# Nanobody variants against a Lachnospiraceae ASCH domain

The target was an ASCH domain-containing protein from Lachnospiraceae.

Target sequence: MDGLIVKKRWLNLILSGKKTIEIRGSNTKKIGQTIYLLESGTNLVKGTCIIDSTYPISCSDWSEEREKHCVDISYSELKKRYKRPHAWVLRNVKLTEEEWKYEHPKGAIIWVKDVMPAYELQTGYIDVILRNNM

Starting nanobody, numbered sequentially along the chain: QVQLQESGGGLVQAGGSLRLSCAASGSPVRGNSVTWYRQAPGKQREWVATMDYDGSLNYASSVEGRFTLSRDNAKNTVYLQMNSLKPEDTAVYYCNLRRGANDYWGQGTQVTVSS

Predicted structure:
Amino acid sequence: MDGLIVKKRWLNLILSGKKTIEIRGSNTKKIGQTIYLLESGTNLVKGTCIIDSTYPISCSDWSEEREKHCVDISYSELKKRYKRPHAWVLRNVKLTEEEWKYEHPKGAIIWVKDVMPAYELQTGYIDVILRNNM
Amino acid sequence: QVQLQESGGGLVQAGGSLRLSCAASGSPVRGNSVTWYRQAPGKQREWVATMDYDGSLNYASSVEGRFTLSRDNAKNTVYLQMNSLKPEDTAVYYCNLRRGANDYWGQGTQVTVSS
Repeated sequence: MDGLIVKKRWLNLILSGKKTIEIRGSNTKKIGQTIYLLESGTNLVKGTCIIDSTYPISCSDWSEEREKHCVDISYSELKKRYKRPHAWVLRNVKLTEEEWKYEHPKGAIIWVKDVMPAYELQTGYIDVILRNNM
Repeated sequence: QVQLQESGGGLVQAGGSLRLSCAASGSPVRGNSVTWYRQAPGKQREWVATMDYDGSLNYASSVEGRFTLSRDNAKNTVYLQMNSLKPEDTAVYYCNLRRGANDYWGQGTQVTVSS
């Protein structure tokens, strides 16, 4: 099962149900798949969701959907980050019963394909992972 | 005002076929996202299939190969062709239209598949 990497602030808003729209630079082909929600920087699996649709988000959409996307910049600032910003509509957001560490592939910034538990979860050996985060 | 009307539900024997329709008024289906959901009694609503804004087709693994989305722009209608129906497909089927940030729902249509 694939996973979406999300920064901690945005992931917390998604998991609380406040943020129902994720903002990205393009559409996605992973519509309808159950995906993991992966916390950036901690390498934790924190939940699951489905992306049920996407749309290119307009200036008027941006203003009207502030409560759903939870992003506090202007549309002109958004357009500096993304040539064609897209909304990814999230549904079926669920927290995991227990958070667990996943093996983060080097260079992954958006997606992790076939999310696997980190070695420490399989063997109870966590020291290797902690030393590598220096 | 955007309105959706589902139709084409009914009772069918296992292995049979039905074609659901989602007719829209007040908004084109072309260039917008149309999604089918279903809900069986006592269960959570389940995603079934999406025709996304760019026309790409997406199906739940439980229905892929059996269900087919199509669109008639002249009738402003999206269809869900359901073949090889199973008792597990029994549910109320709901159509959703997403036009940018706006989200519209039909009332649902009952599909019952008997063994």

All structures and outcomes here came from prediction rather than measurement, and real binding may differ.

## CDR1 and CDR2 along the target's Asp52–Pro56 strand

Mutating serine 33 to arginine in CDR1 was predicted to be severely damaging. The serine had hydrogen-bonded to the backbone of target Thr54, whereas the variant could not be placed reliably. So close to the strand, there was probably no room for arginine.

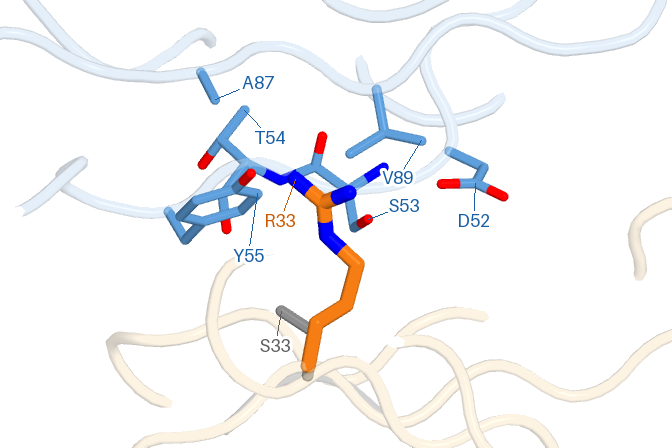
Serine 33 to arginine, laid onto the earlier pose near target Ser53, Thr54 and Tyr55, with the old side chain gray, the new one orange and target residues blue. Dashes in these pictures mark polar contacts in a single prediction; the text goes by what most predictions agree on, which may be fewer bonds.

With aspartate 52 to alanine in CDR2, predicted binding was reduced. The aspartate had rested against target Ile31 and hydrogen-bonded to both the backbone and side chain of Thr54. An alanine side chain cannot make those bonds, which may explain why no dependable pose emerged.

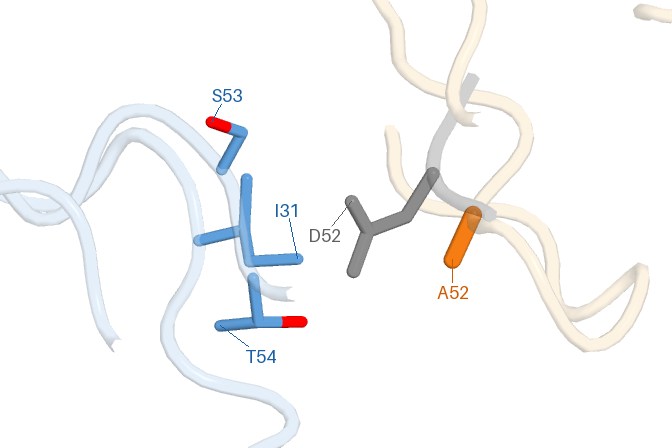
Aspartate 52 to alanine, with target Ile31, Ser53 and Thr54.

Changing aspartate 52 to asparagine was expected to enhance affinity, and this variant became the incumbent. Asparagine kept the same contacts with target Ile31 and Thr54. Elsewhere, binder Ala101 reached target Glu64, and binder Tyr37 stopped leaning on target Arg91. A neutral amide probably preserved the hydrogen bonding while costing less to bury beside a hydrophobic isoleucine.

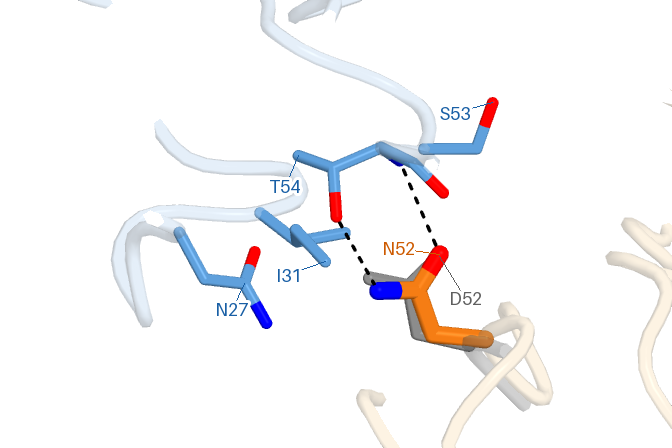
Aspartate 52 to asparagine, with target Asn27, Ile31, Ser53 and Thr54.

Threonine 50 to arginine, also in CDR2, was expected to reduce affinity sharply. The compact threonine had touched target Ile31 while hydrogen-bonding to the backbone of target Asp52. Arginine left the pose uncertain, plausibly because a long, charged side chain could not fit between loop and strand.

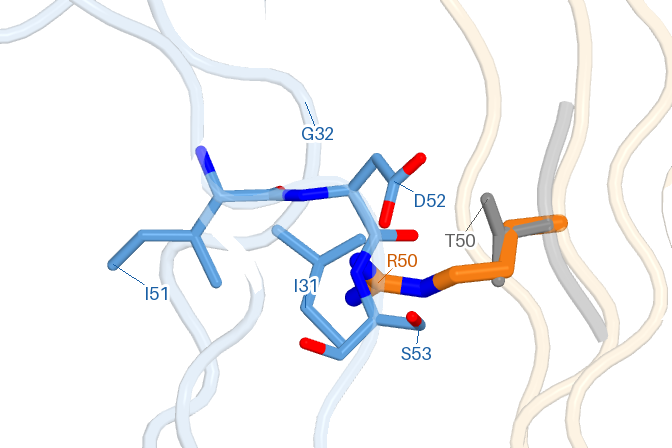
Threonine 50 to arginine, laid onto the earlier pose near target Ile31, Gly32 and Asp52.

## Around the target's Arg91, Ser53 and helix

In CDR3, asparagine 96 to lysine was predicted to be damaging. Asparagine had only grazed target Arg91, while lysine formed a salt bridge with target Asp52. Binder Tyr53 gained contact with target Asn27, but binder Tyr37 lost its hydrogen bond to Arg91, Trp47 left target Ile31, and Thr50 lost its backbone bond to the target. The new ion pair apparently did not repay that disruption.

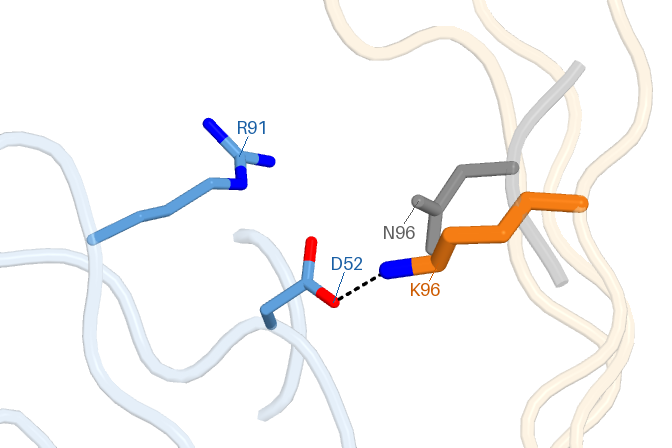
Asparagine 96 to lysine, with target Asp52 and Arg91.

Serine 33 to alanine was predicted to be advantageous and was carried forward. In the incumbent, the serine merely brushed target Ser53 and Thr54, and alanine brushed only Ser53. Binder Ala101 also lost its contact with target Glu64. These contacts did not explain the gain, though shedding a hydroxyl with no steady partner might have helped.

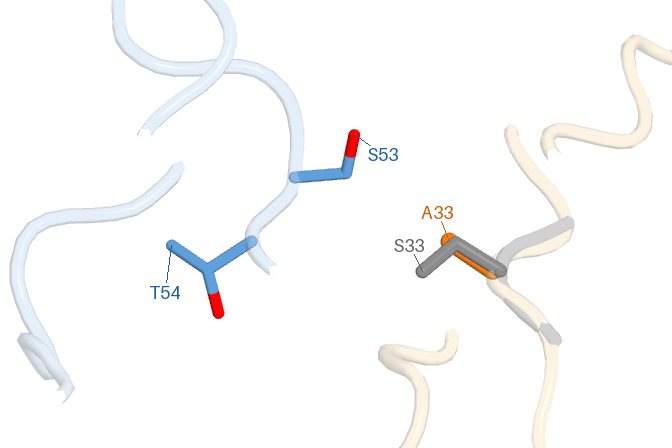
Serine 33 to alanine, with target Ser53 and Thr54.

When asparagine 96 to tyrosine was combined with alanine 101 to glycine in CDR3, predicted binding was reduced. The tyrosine turned a glancing contact with target Arg91 into a hydrogen bond. Ala101 had lain against Glu65 in the target's helix and bonded through its backbone to Glu65 and Lys68, but glycine kept only the Lys68 bond. Binder Arg98 also traded target Tyr55 for Ile21. A looser hold on the helix was one possible cause, but neither mutation was tested alone.

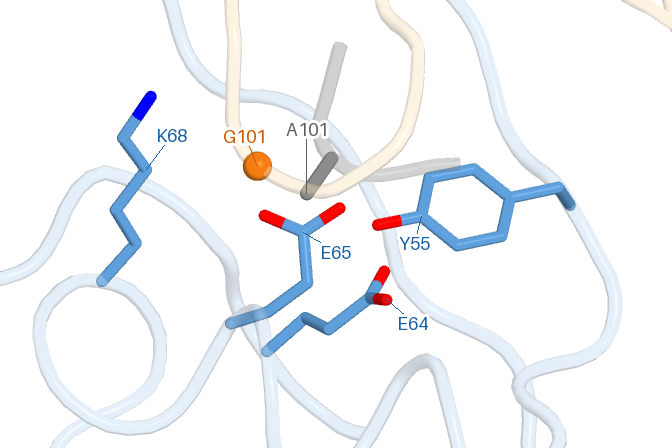
Alanine 101 to glycine, with target Tyr55, Glu64, Glu65 and Lys68.

## The target's Ile31 loop

Asparagine 58 to aspartate in CDR2 was predicted to be highly damaging. The asparagine had sat against target Ile31, and with aspartate the complex had no trustworthy arrangement. As at binder position 52, the amide was favored over the acid, suggesting that negative charge was poorly accommodated against this isoleucine.

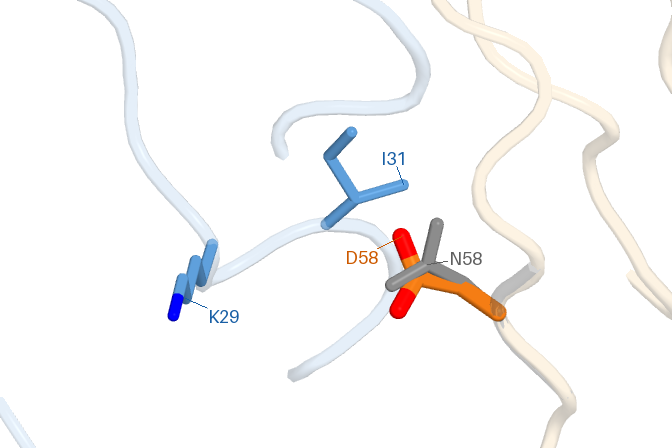
Asparagine 58 to aspartate, laid onto the earlier pose near target Lys29 and Ile31.

Pairing alanine 33 to leucine with asparagine 58 to aspartate was expected to reduce affinity greatly. The alanine had lightly touched target Ser53 and the asparagine had met Ile31, but the variant had no reliable pose. Since the aspartate alone had produced a large predicted loss, little could be learned about leucine beyond its failure to compensate.

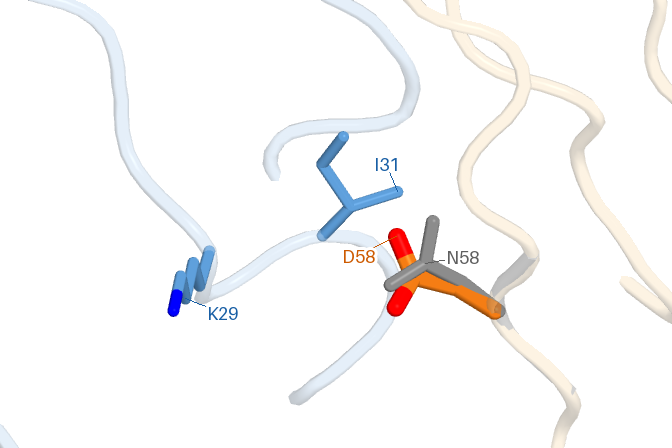
Asparagine 58 to aspartate in the double variant, laid onto the earlier pose near target Lys29 and Ile31.

## The charged residues of CDR3

Predicted binding was drastically reduced by arginine 98 to glutamate. The arginine had stretched across target Tyr55 and Val89, close to the positive Lys68 and Arg91. Reversing its charge might have relieved repulsion, yet no convincing pose resulted. Glutamate probably covered less of that surface and brought negative charge near target Asp52, the arginine's salt-bridge partner in the starting design.

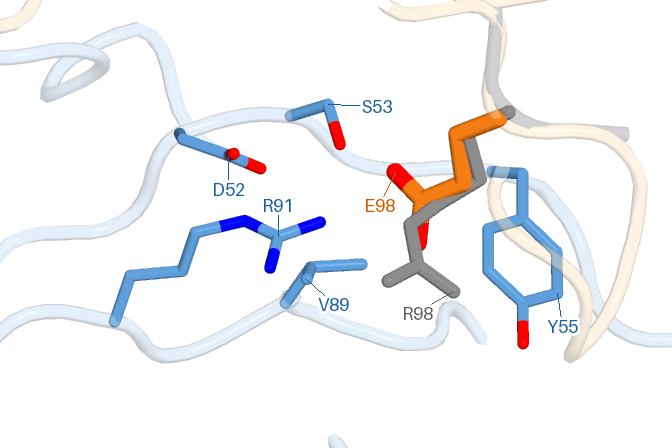
Arginine 98 to glutamate, laid onto the earlier pose near target Asp52, Tyr55, Val89 and Arg91.

The opposite reversal, aspartate 103 to arginine, was predicted to be very damaging. A salt bridge with target Arg91 gave way to one with target Asp52, while binder Thr50 lost both its Ile31 contact and its backbone hydrogen bond to the target. Crowding another large cation near Arg91 may have unsettled the interface.

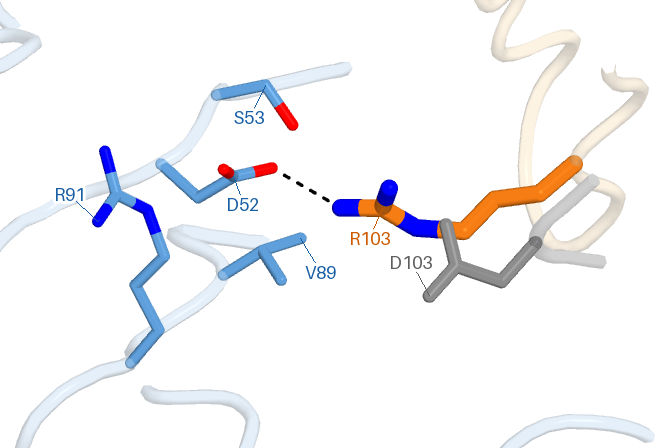
Aspartate 103 to arginine, with target Asp52, Ser53, Val89 and Arg91.

## From the target's Asn27 and His86 to its helix

Tyrosine 53 to serine in CDR2 was expected to reduce affinity steeply. The tyrosine had nestled against target Thr54, Tyr55, Pro56 and His86, hydrogen-bonding to Asn27 and His86. Serine offered a hydroxyl without the ring's reach or surface, a likely reason that the pose became uncertain.

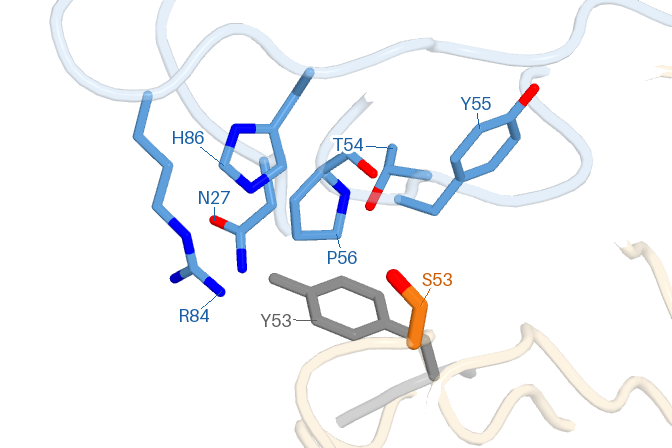
Tyrosine 53 to serine, with target Asn27, Thr54, Tyr55, Pro56 and His86.

For tyrosine 53 to lysine, predicted binding was also much reduced. Lysine kept contact with target Tyr55 but abandoned the ring's other partners and formed salt bridges with Asp61 and Glu65 in the helix. Binder Thr50 and Asn52 both left target Ile31, and Asn52 lost its bond to the Thr54 side chain. The salt bridges seemed a poor exchange for the aromatic fit and the placement of CDR2.

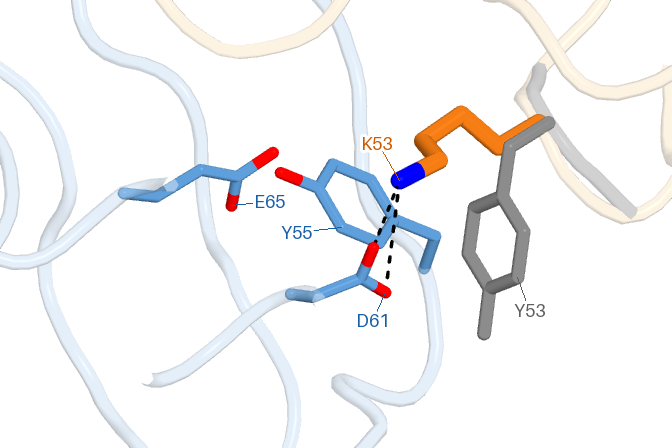
Tyrosine 53 to lysine, with the old binder laid onto the new pose near target Tyr55, Asp61 and Glu65.

Together, glycine 100 to lysine and aspartate 103 to serine in CDR3 were predicted to be advantageous, and both entered the incumbent. Where glycine had scarcely met the target, lysine lay along Tyr55 and Asp61 and formed a salt bridge with Asp61. Serine gave up the Arg91 salt bridge and had no steady target contact.

Meanwhile, binder Arg98 left Tyr55 and paired with target Asp52, and binder Tyr37 settled against Arg91 again, although binder Thr50 and Tyr53 lost hydrogen bonds to the target's Asp52 backbone and Asn27, respectively. A more positive CDR3 plausibly suited the nearby acids, but neither mutation could be credited separately.

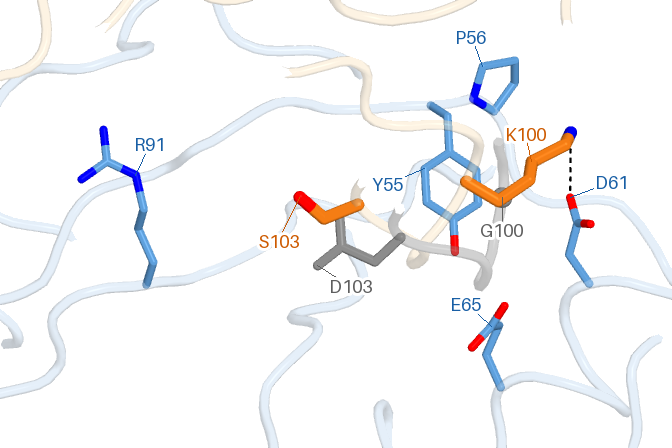
Glycine 100 to lysine and aspartate 103 to serine, with target Tyr55, Asp61, Glu65 and Arg91.

A variant carrying tyrosine 53 to phenylalanine and, in CDR3, asparagine 102 to serine was expected to reduce affinity. Phenylalanine kept the ring contacts and added target Asn27, but could not hydrogen-bond to His86. The serine lost asparagine's faint contact with target Lys68, and binder Ala101 came away from Glu65. Either the missing hydroxyl or the looser helix contact could have been responsible.

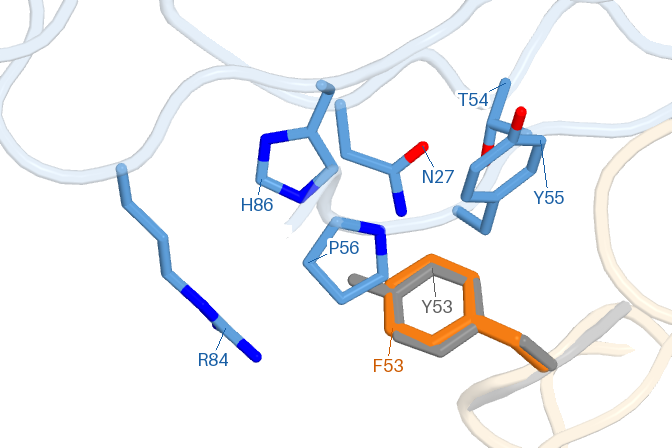
Tyrosine 53 to phenylalanine, with target Asn27, Thr54, Tyr55, Pro56 and His86.

Aspartate 54 to threonine in CDR2 was predicted to be strongly damaging. The aspartate had hydrogen-bonded to target Asn27, which threonine hardly reached. Binder Asn58 gained a bond to the backbone of target Lys29, but binder Trp47 left Ile31 and Arg98 lay less closely against target Asp52. The Asn27 bond may therefore have helped position the wider interface.

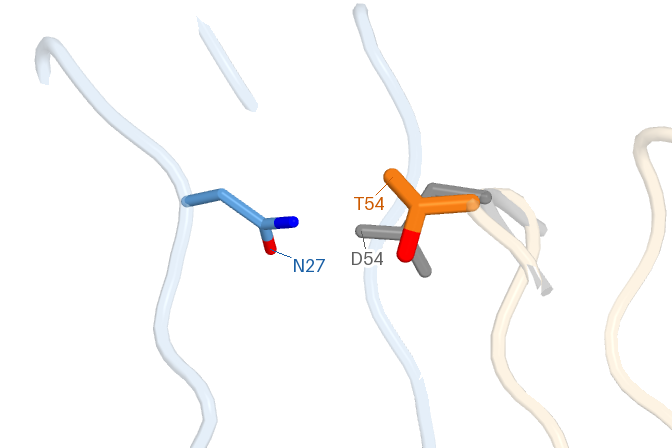
Aspartate 54 to threonine, with target Asn27.

## The interface as a whole

The best design combined serine 33 to alanine, aspartate 52 to asparagine, glycine 100 to lysine and aspartate 103 to serine. Its interface was modelled with confidence, and its predicted binding was greatly improved over the start.

Final nanobody: QVQLQESGGGLVQAGGSLRLSCAASGSPVRGNAVTWYRQAPGKQREWVATMNYDGSLNYASSVEGRFTLSRDNAKNTVYLQMNSLKPEDTAVYYCNLRRKANSYWGQGTQVTVSS

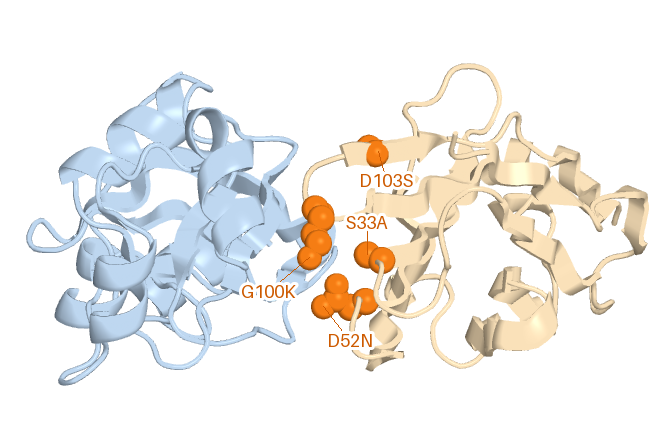
The final complex, with the target pale blue, the binder pale orange and the side chains that differ from the start as orange spheres.

The predictions favored a close, mostly neutral fit around target Ile31, supplied by binder Trp47, Thr50, Asn52 and Asn58, with amides preferred to acids at 52 and 58. Along the strand, they favored a small residue at binder position 33, a hydrogen-bonding partner for target Thr54 at 52, and an aromatic ring at 53 against Tyr55, Pro56 and His86, possibly with its hydroxyl. Aspartate at 54 suited target Asn27, and framework Tyr37, never mutated, bonded to target Asp52 and Arg91.

In CDR3, the preferred arrangement placed Arg98 by target Asp52 and Val89, Lys100 by Asp61 alongside serine at 103, and Ala101 against the helix. The predictions argued against arginine at binder positions 33, 50 and 103, lysine at 53 and 96, and an acid at 98. New salt bridges were favored only when the contacts around target Ile31 survived.